# Reading the interface of a minibinder for an FmdB zinc ribbon protein

The target is a bacterial protein annotated as regulatory protein FmdB zinc ribbon domain-containing protein, possibly just one domain of it.

Target sequence: MTTPYHLSYACTECRKSFKRHVNLMEEIPKELSCPDCGKPAINLGRHFKPPKKSDKKQWEKIKFLIDNGFRFQKIRTGSGHHETIPYPETLEEAKEFVEKNKQYAKS

Its binding site consists mostly of loops, with a few strand residues, and mixes basic side chains with hydrophobic ones. The binder has 67 residues and three helices.

Starting binder sequence: GGDPTANKSPASMRMMRRIAEIIFRRMIAEGKLSRSEARSVLGNPKLSERKRVSIALDIYENYIDDF

Nothing here is measured in a lab: structures and outcomes alike are computed predictions. Each trial mutates the parent sequence, meaning the best binder so far, and only a variant that ranks higher replaces it.

## The N-terminal loop and helix 3 around target Y5 and R46

Is P4->D a mutation to regret? Probably; predicted binding gets worse. Binder P4 sits in the N-terminal loop against target Y5, and with aspartate there the binder cannot be placed reliably. Proline restricts the backbone, so its loss may loosen the loop.

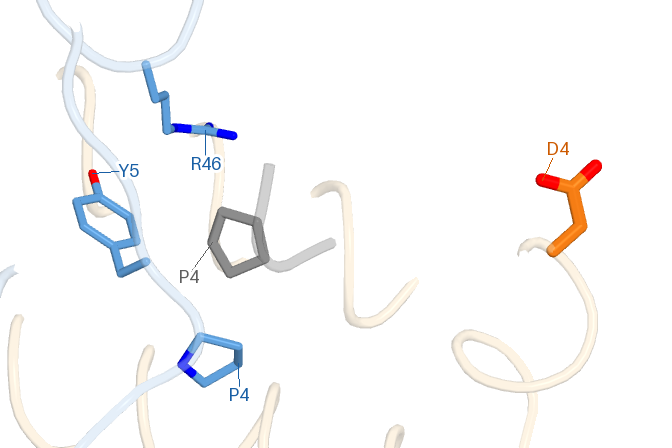
P4->D laid onto the parent's pose near target P4, Y5 and R46, with the old side chain gray, the new one orange and target residues blue. Throughout, dashed lines are the polar contacts of just the one model drawn; a bond that most other predictions lack is treated as absent in the text.

How does the variant with D58->E and I64->V stack up against the parent sequence? Behind it in predicted binding. On helix 3, binder D58 forms salt bridges with target R46 and R76 and a hydrogen bond with target H47, while binder I64 rests against target I28. The variant's pose is uncertain. Glutamate keeps the charge but may reach too far, and valine may fall short; either could explain the loss.

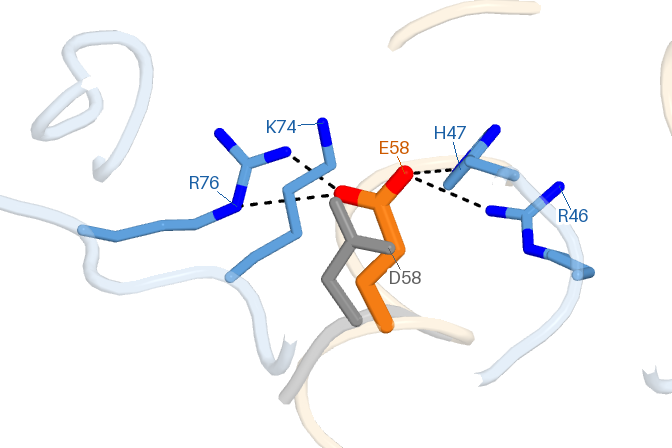
D58->E among target R46, H47, K74 and R76.

Is binding diminished by E61->Y with I64->V? Yes, it is predicted to be. Binder E61, on helix 3, hydrogen-bonds to target Y5 and pairs with the charge of target R46. No dependable pose emerges for the variant. Tyrosine cannot form that salt bridge, but shortening binder I64 beside target I28 may also contribute.

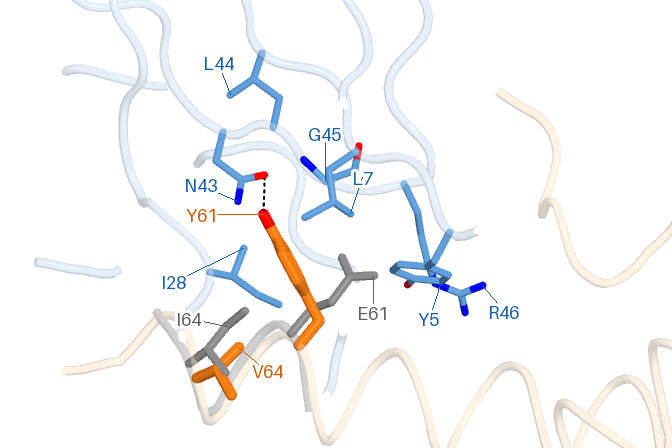
E61->Y and I64->V with target Y5, I28 and R46.

What is the net effect of E37->Q with D58->V? A large loss in predicted binding. Binder E37, on helix 2, hydrogen-bonds to target H81, as glutamine in principle could. Valine can make none of the polar side-chain contacts of binder D58, so it is the likelier cause, although the mutations are not separated and the new contacts are uncertain.

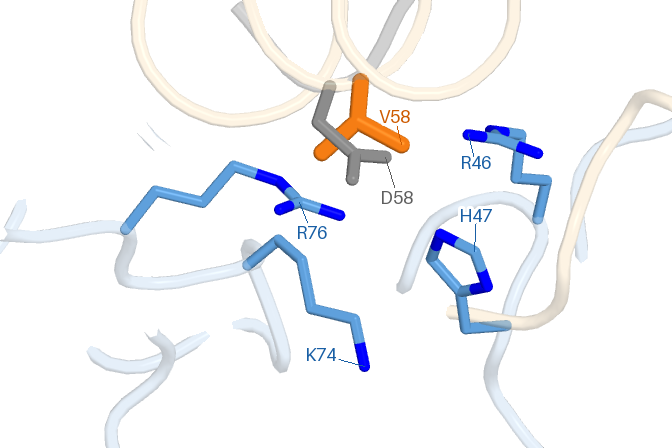
D58->V laid onto the parent's pose beside target R46, H47, K74 and R76.

Consider L57->V. Does it raise, lower or preserve binding? It lowers predicted binding. Binder L57, on helix 3, lies against target Y5 and R46, and the variant has no trustworthy pose. Valine is shorter and less suited to helices, which suggests that hydrophobicity alone is insufficient here.

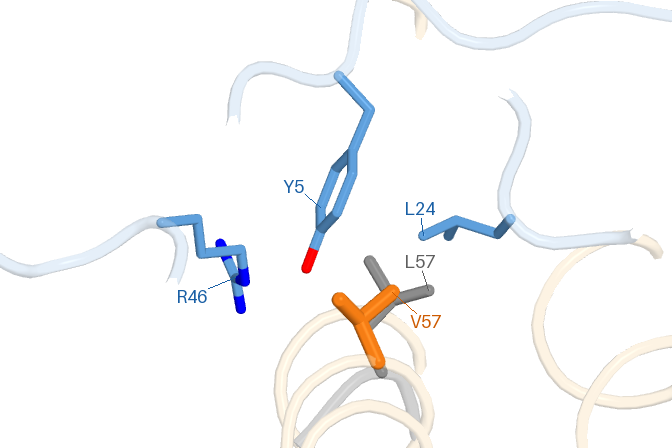
L57->V near target Y5, L24 and R46.

Which way do I23->N and E61->A shift affinity? Sharply downward, by prediction. Binder I23, on helix 1, contacts target L24, a poor partner for polar asparagine. Alanine removes the carboxylate that binder E61 offers target Y5 and R46. Both losses could matter, and the variant cannot be positioned with confidence. The starting design remains the parent sequence.

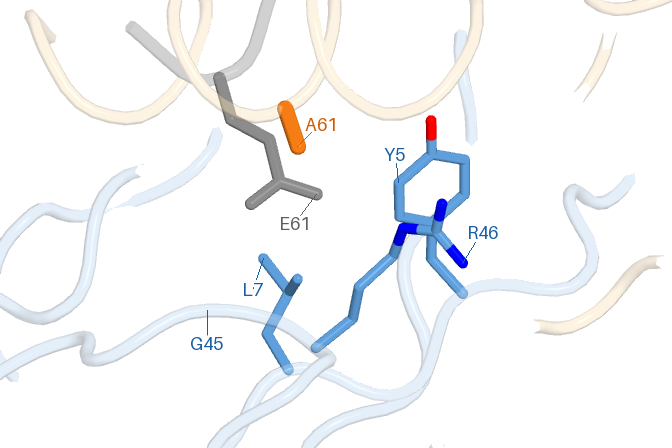
E61->A near target Y5, L7, G45 and R46.

## The C-terminal end near target K30 and R71

Would ordering D65->F be cause for regret? No, it improves predicted binding. Binder D65, late in helix 3, touches only target K106. Phenylalanine keeps that contact and reaches target N43, L44, G45, R71 and Q73. Burying more surface plausibly outweighs the losses elsewhere, including the salt bridge from binder D66 to target K106. The mutation is carried forward.

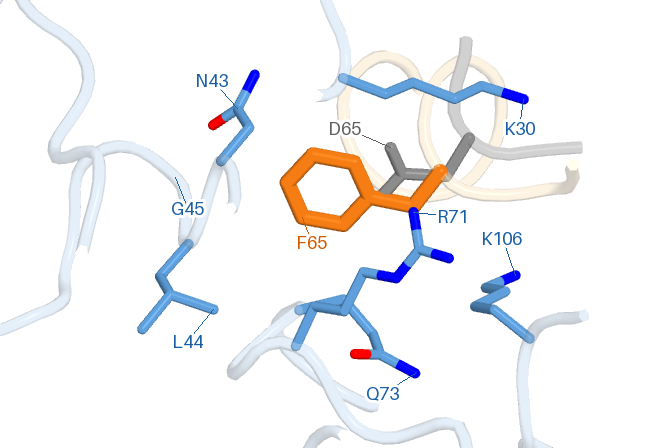
D65->F with target N43, L44, G45, R71, Q73 and K106.

How does L57->W with F67->W compare with the parent sequence? It falls behind in predicted binding. Binder W57 keeps target Y5 but trades target R46 for L24, and binder E61 loses a hydrogen bond to the target R46 backbone. At the binder's tail, W67 adds target R71 to the existing K30 contact. Disturbance around R46 is a possible cause, but neither tryptophan is tested alone.

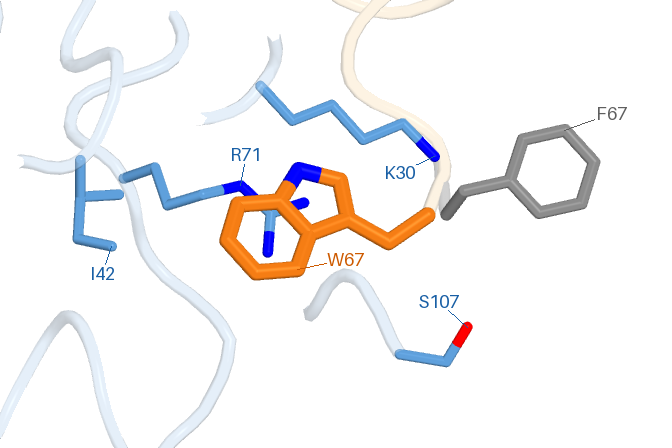
F67->W near target K30, I42, R71 and S107.

## Binder loops and the body of helix 3

Do T5->E and S54->A diminish binding? No, predicted binding is about the same. Binder loop position 5, previously without a steady partner, gains a salt bridge to target R46. On helix 3, alanine keeps serine's backbone hydrogen bond to R46 but loses the side-chain one, and binder P4 leaves target Y5. Gains and losses may cancel. Neither mutation is kept.

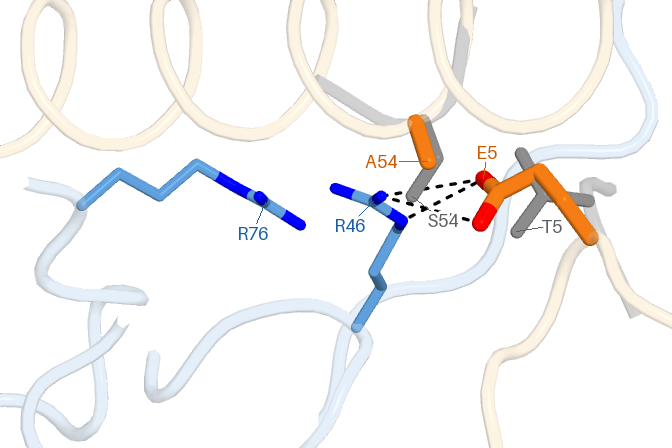
S54->A and T5->E with target R46 and R76.

What is the net effect of L47->Y with L57->E? A large predicted loss. Binder L47, in a loop, only grazes target H82, whereas binder L57 nestles against target Y5 and R46. The variant's pose is unreliable. Given the valine result, losing leucine at 57 is the likelier problem, even with an arginine nearby for glutamate, though Y47 may contribute.

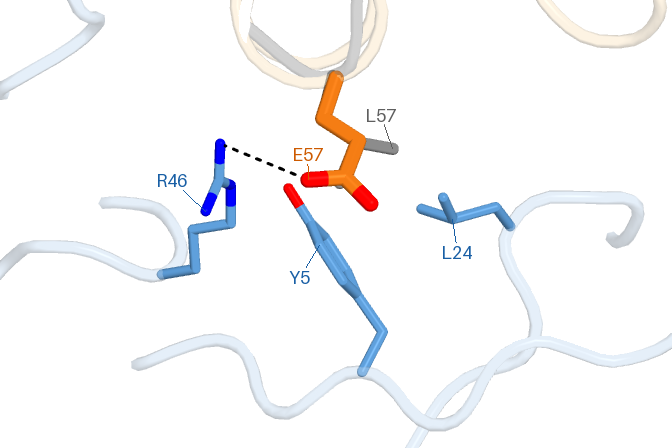
L57->E near target Y5, L24 and R46.

Consider K8->W. Does it raise, lower or preserve binding? It preserves predicted binding. Binder K8, in the N-terminal loop, has no lasting contact; tryptophan lies against target P4 and Y5 and hydrogen-bonds to the target P4 backbone. The binder's own P4 loses target Y5, so one contact may simply replace another. The parent sequence stands.

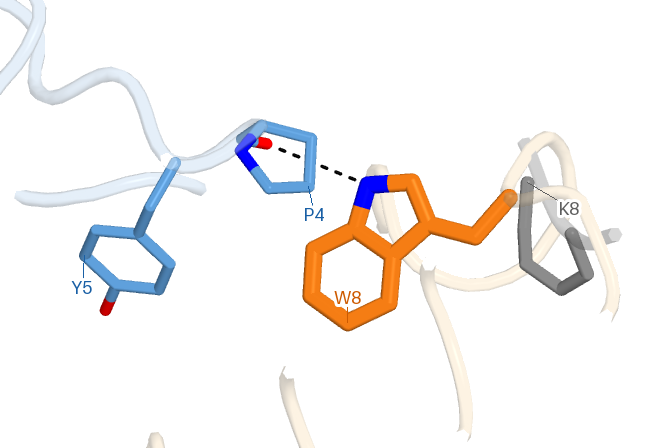
K8->W beside target P4 and Y5.

Which way do I55->W and Y60->R shift affinity? Neither way; it is expected to stay about level. On helix 3, W55 retains target R76 and H81 and adds G80, while R60 exchanges contact with target I28 for hydrogen bonds to the target backbone at L24 and E26. Losses elsewhere, including the bond from binder E37 to target H81, may offset these gains. Neither mutation is kept.

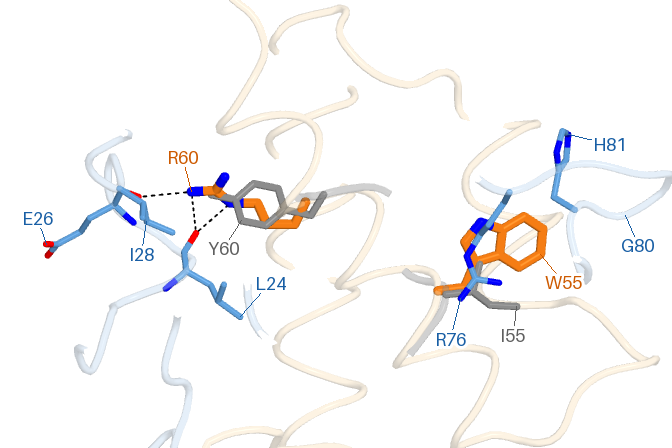
I55->W and Y60->R with target L24, E26, I28, R76, G80 and H81.

## The tail beside target K30 and K106

Is F67->Q a mutation to regret? No, predicted binding improves. The binder's terminal phenylalanine leans on target K30, whereas glutamine hydrogen-bonds to it through the backbone. Binder D66 regains its salt bridge with target K106 and binder Y60 moves from target I28 to L24, but binder E61 loses contacts with target Y5 and R46. These mixed changes offer no clear explanation. Q67 joins the parent sequence.

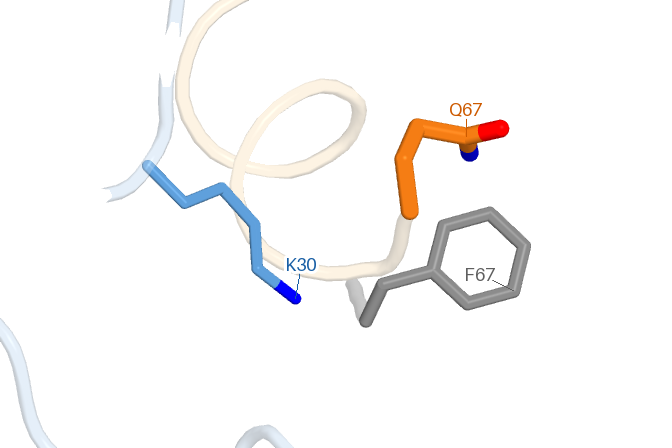
F67->Q beside target K30.

How does D66->S stack up against the parent sequence? Roughly level in predicted binding. At the end of helix 3, a hydrogen bond to target K106 replaces the salt bridge, suggesting that a neutral polar group suffices. D66 stays.

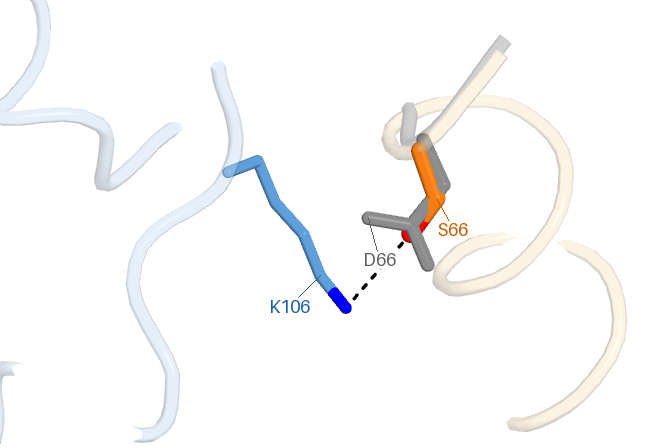
D66->S beside target K106.

## Helix 1 and the flanks of the site

Is binding diminished by S12->D with F65->L? No, it is predicted to be enhanced. Binder position 12, on helix 1, has no steady contact before or after. Leucine gives up target N43 and L44, keeps R71, Q73 and K106, and adds a backbone hydrogen bond to target K30. Binder E61 recovers its hydrogen bond to target Y5 and salt bridge with R46. The smaller side chain may let helix 3 settle better, but neither mutation is isolated. Both are carried forward.

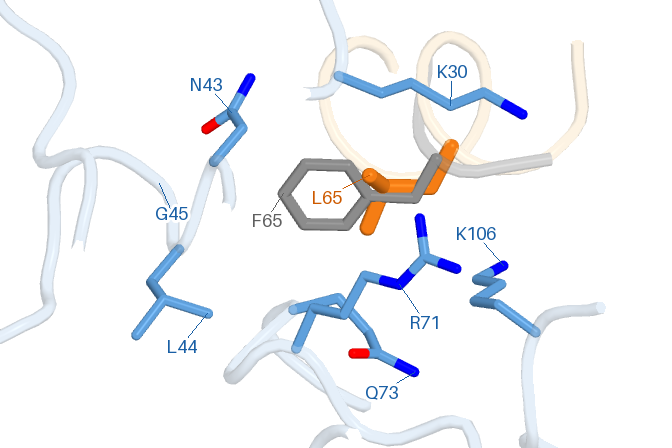
F65->L with target K30, N43, L44, R71, Q73 and K106.

What is the net effect of P4->L with R26->Y? A net loss in predicted binding. Binder position 4 exchanges target Y5 and R46 for T3. On helix 1, tyrosine engages target M25, which arginine only brushes, but binder I19 and I22 lose target L24 and M25, respectively. A looser loop would fit both proline replacements, although Y26 could also be displacing its neighbors. Neither mutation is kept.

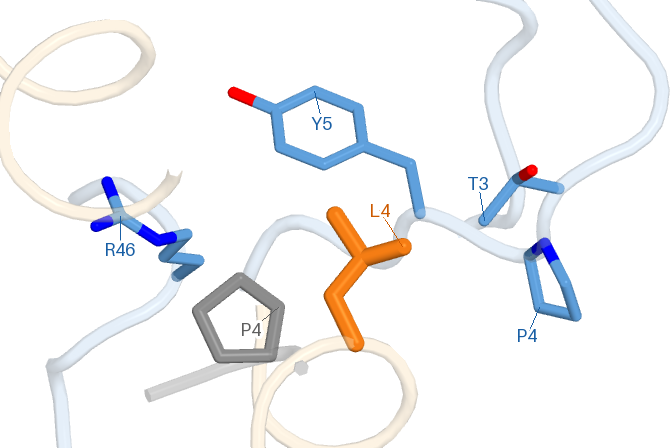
P4->L near target T3, P4, Y5 and R46.

Consider M15->E with I59->A. Does the pair raise, lower or preserve binding? It raises predicted binding. On helix 1, methionine touches only target M1; glutamate keeps that contact and hydrogen-bonds to the backbones and side chains of target T2 and T3. On helix 3, alanine gives up isoleucine's contact with target H81. A carboxylate suits amide and hydroxyl donors, making E15 a plausible source of the gain, though only the pair is tested. Both are kept.

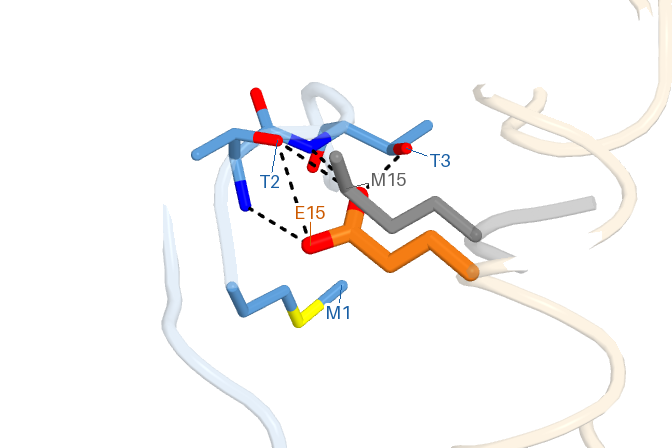
M15->E with target M1, T2 and T3.

## The whole interface

The best design carries S12->D, M15->E, I59->A, D65->L and F67->Q. It ranks far above the start in predicted binding, and its interface is modelled with confidence.

Final binder sequence: GGDPTANKSPADMREMRRIAEIIFRRMIAEGKLSRSEARSVLGNPKLSERKRVSIALDAYENYILDQ

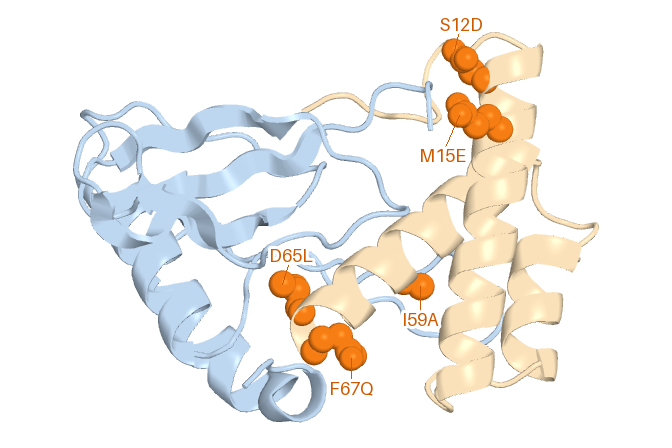
The final complex, with the target pale blue, the binder pale orange and side chains that differ from the start as orange spheres.

The predictions favor an acidic center on helix 3: binder D58 facing target R46, H47 and R76, and binder E61 facing target Y5 and R46, with leucine at 57 alongside. They also favor proline at binder position 4, a hydrophobic side chain at 65, which need not be aromatic, and glutamine over phenylalanine at 67. On helix 1, the favored design offers E15 to the target's N-terminus and isoleucines at 19 and 22 to target L24 and M25. Support for the acids at 15, 58 and 61 comes only from paired mutations.

The predictions disfavor variants that replace binder P4, lengthen or neutralize D58, remove the acid at 61, or make position 57 smaller, bulkier or charged. Extra contacts, such as those of tryptophan at 8 or 55, do not by themselves ensure better predicted binding.